A nanobody against ribonuclease VapC

A tryptophan at the end of a helix marks this site on ribonuclease VapC from Pseudomonadota. Around it lie several leucines, an arginine and a run of acidic residues. The binder is a 122-residue nanobody. All structures and effects described here come from computation, not experiment.

Target: MTFVPDASIAAAWVLPDEDAPLADSALDRLGAETAKVPNVFWHELRNLLLTAQRRGRIDQRHADASIARLRLLPIMCPGETDDLQVMSLARSHQLTAYDASYLALAIREGCALVSLDRRLTGSAAAEGVPAFS

Starting nanobody: QVQLQESGGGLVQAGGSLRLSCAASGNNIVILYMGWYRQAPGKEREFVASIFGNGGTNYADSVKGRFTISRDNAKNTVYLQMNSLKPEDTAVYYCAVLGYSRSVRRILPEYWGQGTQVTVSS

Co-folded model of the target and the binder:
Amino acid sequence: MTFVPDASIAAAWVLPDEDAPLADSALDRLGAETAKVPNVFWHELRNLLLTAQRRGRIDQRHADASIARLRLLPIMCPGETDDLQVMSLARSHQLTAYDASYLALAIREGCALVSLDRRLTGSAAAEGVPAFS
Amino acid sequence: QVQLQESGGGLVQAGGSLRLSCAASGNNIVILYMGWYRQAPGKEREFVASIFGNGGTNYADSVKGRFTISRDNAKNTVYLQMNSLKPEDTAVYYCAVLGYSRSVRRILPEYWGQGTQVTVSS
């Protein structure tokens, strides 16, 4: 089994004081499953951690260690997204290209998309992507 | 927290075999990653092999085909079967574990074993 988490889900695994039961459920699944992500995932994750550092939620050592730890997890990037599909999904669902990349991957792999963003998860349901449970 | 118990090291002739094991324990811990690293005298610690919870494995080029990593999920134990040992495999071998704590709902810092000596004589 596999699933597609967005970067905010993965950030919740390493940030303090996150109350995100969906992220906890996704992390439990990594004990036995693989996560698949688009290339943009790591760029977004680094940005989320830098933002947390600038806000004083974490220091530099925590941010750097968090990236290193997440790299040890079975989070795979299976290759390039289809530009035409990404652009079509972004237009149809009023998504950023970043969010549409996650949706395109979930459709391609036939697996659940995990996100706290209701527009993204609603778009996934509209495309027939399996629910995460 | 996580506790690690390594075993299986020792002295062996070149061409021989050893099997290392590392048992991980802890309250409310999901083991996400288990790996073996080694450090020869005067050298930096280097990666040897790793295994994910889903069974995916990785190997350093220097050990591919000679070493096999496996795990027993029920025992939270990882094994390193080392065959066709060479003198350059002589090192202290360390088990490393990355876990998730259900109690604090986050990934924990990596835990390292105390190390077990492997000596391969010519």

Numbering is sequential along each chain and follows no antibody scheme. Initially, the nanobody's CDR3 lies across target Trp13, Leu27 and Arg69, while CDR1 and CDR2 reach target Leu30, Ala32 to Thr34, and Leu72 to Pro74. Each step mutates the working design, the best so far, and is compared with it.

1. F52N with Y100N computes as strongly negative for binding. In the nanobody, Phe52 of CDR2 rests on target Leu73 and Pro74, and Tyr100 of CDR3 on target Leu27. With both rings replaced by small amides, no reliable pose emerges. Lost hydrophobic cover is a plausible cause, though the two mutations cannot be separated. The start remains the working design.

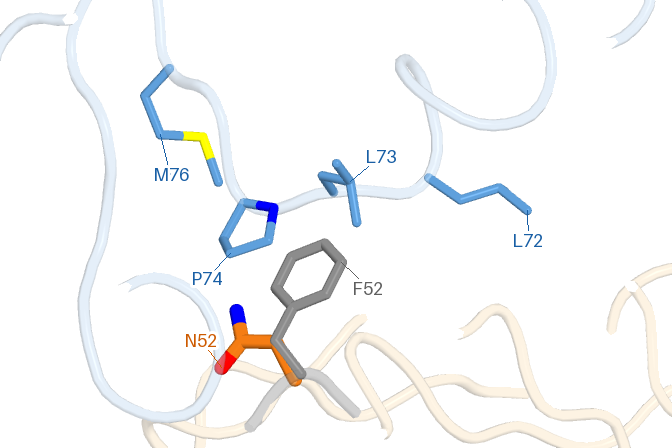
F52N, laid onto the earlier design's pose, near target Leu73 and Pro74, with the old side chain gray, the new one orange and target residues blue. Dashes in these pictures mark polar contacts in a single prediction; the discussion ignores those that don't recur across predictions.

2. The L98F, Y100L variant is predicted to bind much worse. Nanobody Leu98, in CDR3, sits against target Arg69, Leu72 and Leu73, where phenylalanine may be too bulky, while position 100 gives up its ring. The complex cannot be placed with confidence, and neither mutation is kept.

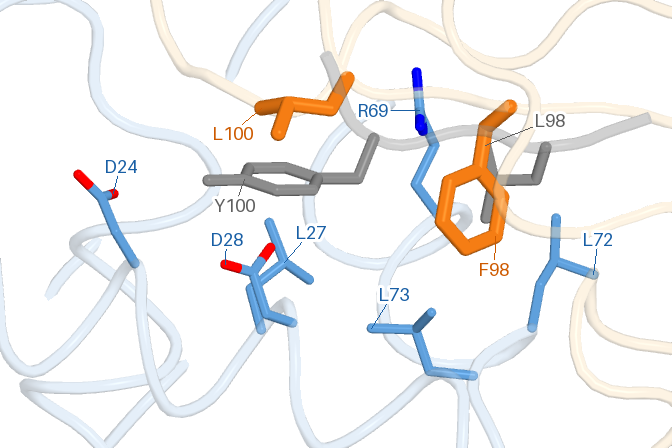
L98F and Y100L with target Leu27, Arg69, Leu72 and Leu73.

3. For Y100L alone, predicted affinity is far lower. Again there is no dependable pose, so this mutation could account for the previous result without L98F. Hydrophobicity is evidently not enough opposite target Leu27; I suspect tyrosine's shape matters. Tyr100 stays.

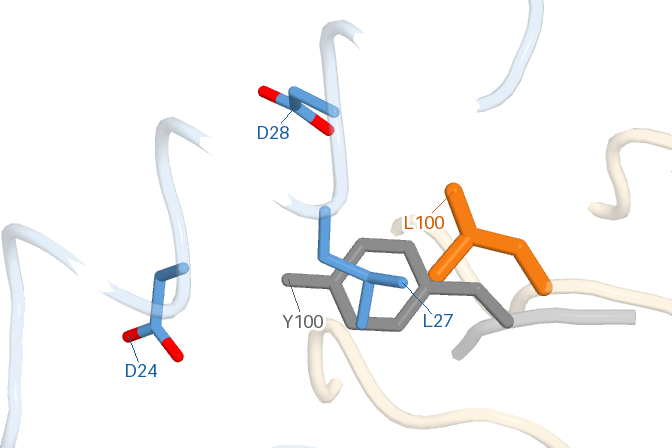
Y100L with target Asp24, Leu27 and Asp28.

4. Together, N54H and P109Y make the modelled interaction stronger. In CDR2, Asn54 touched target Ala32 and Glu33 and hydrogen-bonded to Thr34; histidine lies against Ala32 and Pro74 instead. In CDR3, Tyr109 gives up proline's contact with target Arg69 and finds no lasting partner. Elsewhere, nanobody Tyr100 gains a hydrogen bond to target Asp28, and nanobody Ile107 leaves target Trp13 and Leu27. The gain may be partly indirect, and both mutations enter the working design.

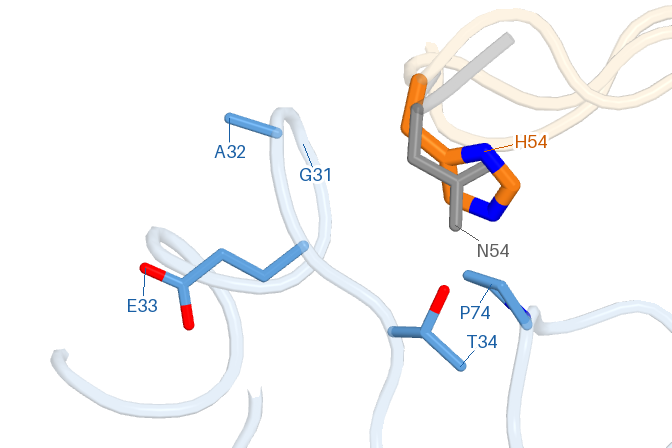
N54H with target Ala32, Glu33, Thr34 and Pro74.

5. After F52Y and I107L, the nanobody is expected to bind tighter. Tyr52 keeps the ring on target Leu73 and Pro74 and reaches Met76 too. In CDR3, Ile107 had settled on target Val14 and Pro16; leucine instead meets Leu27 and Leu73 and forms a backbone-to-backbone hydrogen bond with Trp13. Nanobody Arg105 also gains a salt bridge to target Asp28. Either substitution could improve the fit, and both are carried forward.

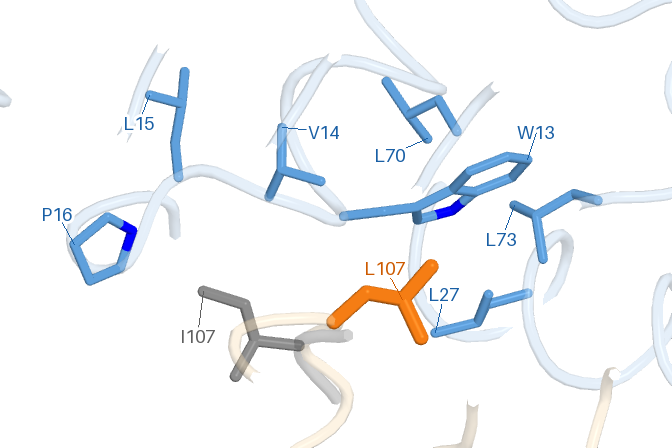
I107L with target Trp13, Val14, Pro16, Leu27 and Leu73.

6. I'd call R106L with E110W a heavy loser for predicted binding. In CDR3, Arg106 hydrogen-bonded to the target backbone at Ala12, Leu15 and Glu18, touched Trp13 and paired with Asp24; leucine merely touches Asp24. Trp110 lies against target Arg69 and Leu72 but cannot replace glutamate's salt bridge to Arg69. The added hydrophobic surface apparently does not repay the lost polar bonds, and the pair is dropped.

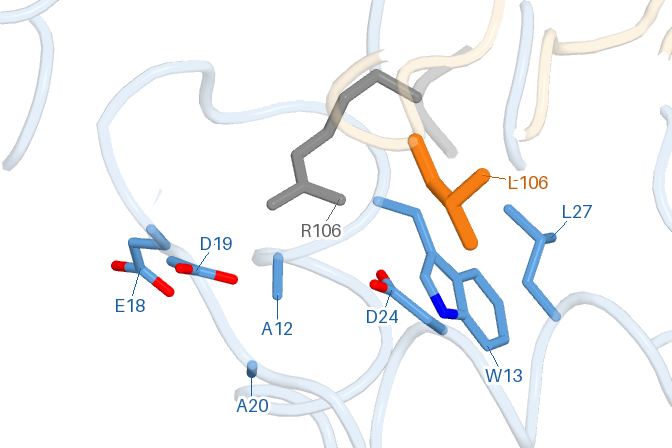
R106L with target Ala12, Trp13, Glu18 and Asp24.

7. G53K computes as positive for binding. Glycine in CDR2 only grazed target Gly31, whereas lysine packs against it. Next door, nanobody Tyr52 gains hydrogen bonds to the target backbone at Leu72 and Leu73, although the CDR3 arginines lose some contacts. Lysine makes no salt bridge, so better seating of CDR2 seems a likelier explanation than charge. It joins the working design.

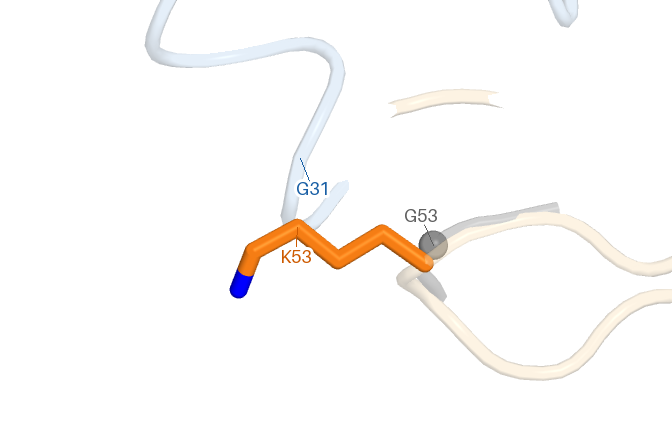
G53K with target Gly31.

8. The Y100W variant is predicted to bind much worse. Tryptophan still covers target Leu27 and Asp28 but loses tyrosine's hydrogen bond to Asp28. Nanobody Tyr52 and His54 each lose a hydrogen bond as well, His54 the one it had recovered with target Thr34. The larger ring may displace the wider interface, and it is set aside.

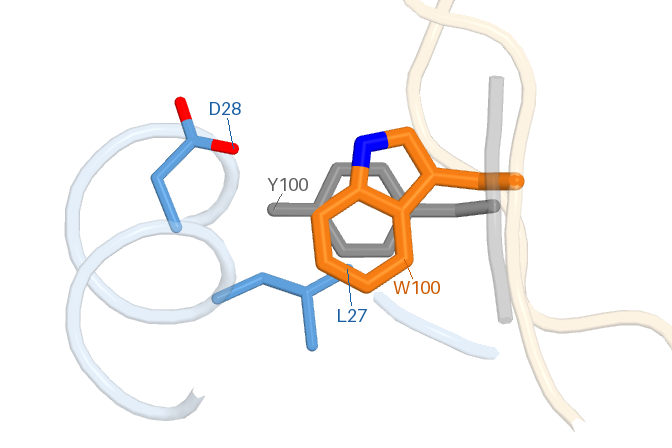
Y100W with target Leu27 and Asp28.

9. With Y109S, predicted affinity is lower. Neither side chain holds a persistent contact with the target, so direct contacts do not explain this. Nanobody Tyr52 loses its bond to target Leu73, and nanobody Arg105 leaves target Asp19, perhaps because the ring at 109 supports the loop's conformation. Tyr109 is retained.

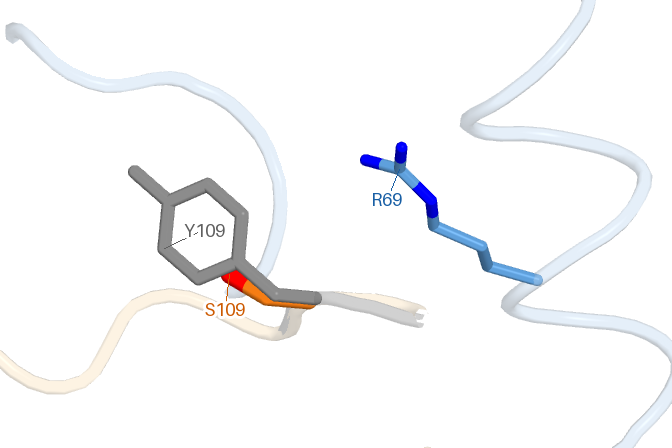
Y109S with target Arg69.

10. L98A with L108K makes the modelled interaction far weaker. Alanine keeps only target Leu72 of Leu98's three partners. Nanobody Leu108 by now occupies the hydrophobic patch of target Trp13, Leu27 and Leu73, with backbone hydrogen bonds to Trp13 and Arg69; lysine just brushes Arg69. Shrinking one CDR3 leucine and charging the other probably leaves this surface poorly covered. Both leucines stay.

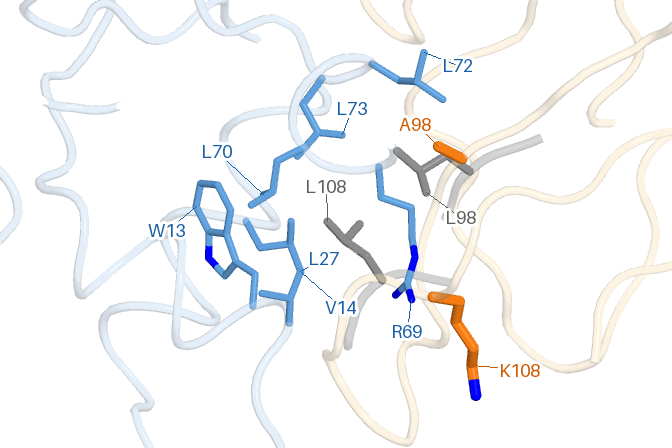
L98A and L108K with target Trp13, Leu27, Arg69, Leu72 and Leu73.

11. After Y33E and L107M, the nanobody is expected to bind much more loosely. Tyr33 of CDR1 lies on target Leu72, and nanobody Leu107 now on target Val14 and Pro16. The variant has no convincing pose. A carboxylate against leucine is my first suspect, but the flexible methionine may contribute. The working design is unchanged.

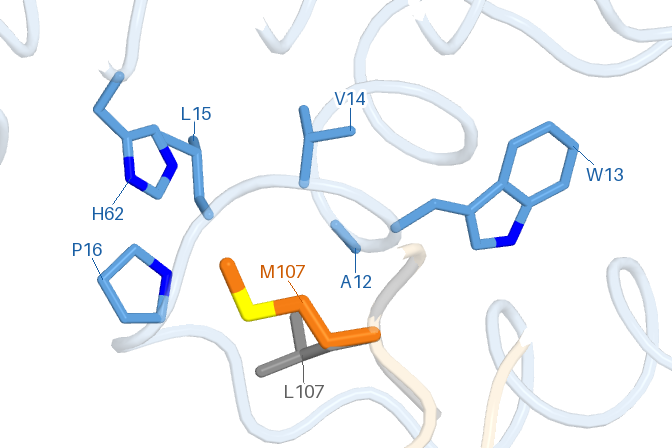
L107M with target Trp13, Val14 and Pro16.

12. I'd call Y100V a big loser for computed binding. Valine scarcely reaches target Leu27 and loses both the packing and the hydrogen bond with Asp28. It appears too short to fill tyrosine's place, and is not kept.

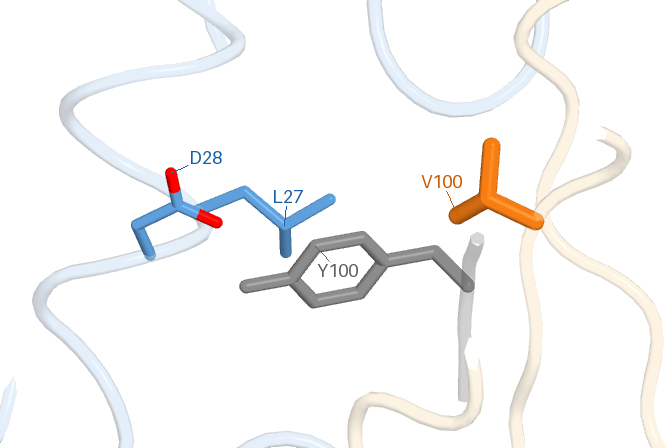
Y100V with target Leu27 and Asp28.

13. Y100K with L107F computes as strongly negative for binding. No trustworthy pose remains to inspect. Lysine might have paired with target Asp28, but it offers Leu27 no ring, and phenylalanine may crowd target Val14 and Pro16. Neither can be blamed alone, and both are discarded.

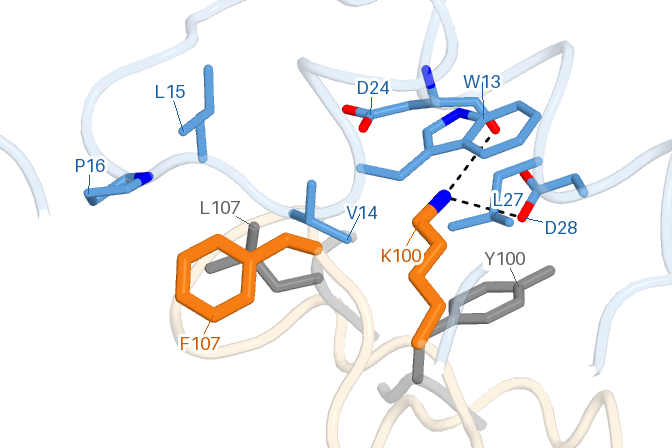
Y100K and L107F with target Val14, Pro16, Leu27 and Asp28.

14. The Y100M, L108W variant is predicted to bind far worse. Its pose is likewise unresolved. Methionine lacks the ring and hydroxyl that met target Leu27 and Asp28, and tryptophan may not fit leucine's space beside target Trp13 and Leu73. The working design stands.

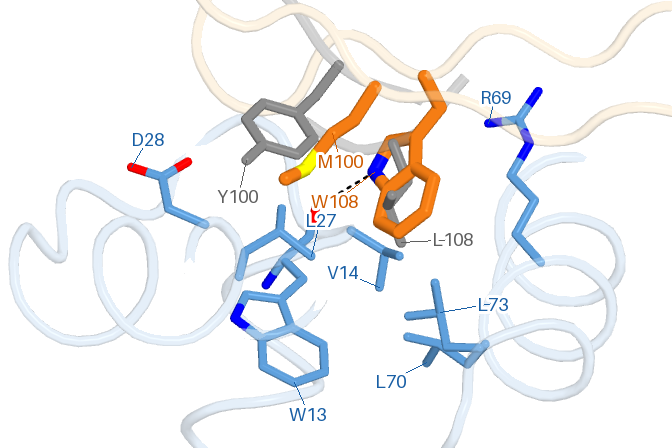
Y100M and L108W with target Trp13, Leu27, Asp28 and Leu73.

15. For L32F with Y33L, predicted affinity is far lower. In CDR1, Phe32 keeps leucine's contacts with target Leu27, Leu30 and Leu73 and adds Gly31, while Leu33 still touches target Leu72. The losses appear in CDR2, where Tyr52 parts from target Leu73 and Pro74, suggesting that the reshaped CDR1 disturbs its neighbor. Neither mutation is adopted.

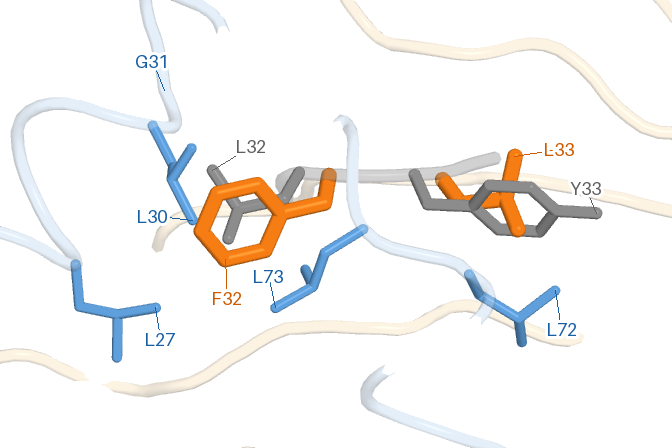
L32F and Y33L with target Leu27, Leu30, Gly31, Leu72 and Leu73.

The best design is the one from step 7, carrying F52Y, G53K, N54H, I107L and P109Y. It has a confidently modelled interface and is predicted to bind far better than the start.

Final nanobody: QVQLQESGGGLVQAGGSLRLSCAASGNNIVILYMGWYRQAPGKEREFVASIYKHGGTNYADSVKGRFTISRDNAKNTVYLQMNSLKPEDTAVYYCAVLGYSRSVRRLLYEYWGQGTQVTVSS

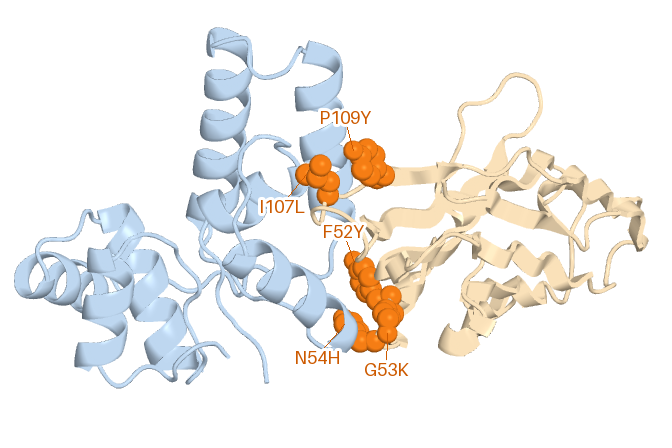
The whole final complex, with the target pale blue, the nanobody pale orange and side chains that differ from the start as orange spheres.

The predictions favor close-fitting hydrophobic cover over target Trp13, Leu27, Leu72 and Leu73, supplied by nanobody Leu32, Tyr33, Leu98 and Leu108, with Leu107 on target Val14 and Pro16. These positions were changed only in pairs, so their individual requirements are less certain. The clearest preference is tyrosine at 100, with its ring on target Leu27 and its hydrogen bond to Asp28; leucine, valine and tryptophan each do much worse on their own.

Around that core, the models favor Tyr52 bonding to the target backbone, Lys53 against target Gly31, and His54 by target Thr34 and Pro74. In the final CDR3, Arg105 bonds to the target backbone between Ala12 and Glu18, and Arg106 pairs with target Asp28. Tyr109 is preferred to serine despite having no stable target contact. The predictions argue against replacing Tyr100, putting charge or extra bulk into the hydrophobic core, and trading the charged CDR3 residues for nonpolar ones.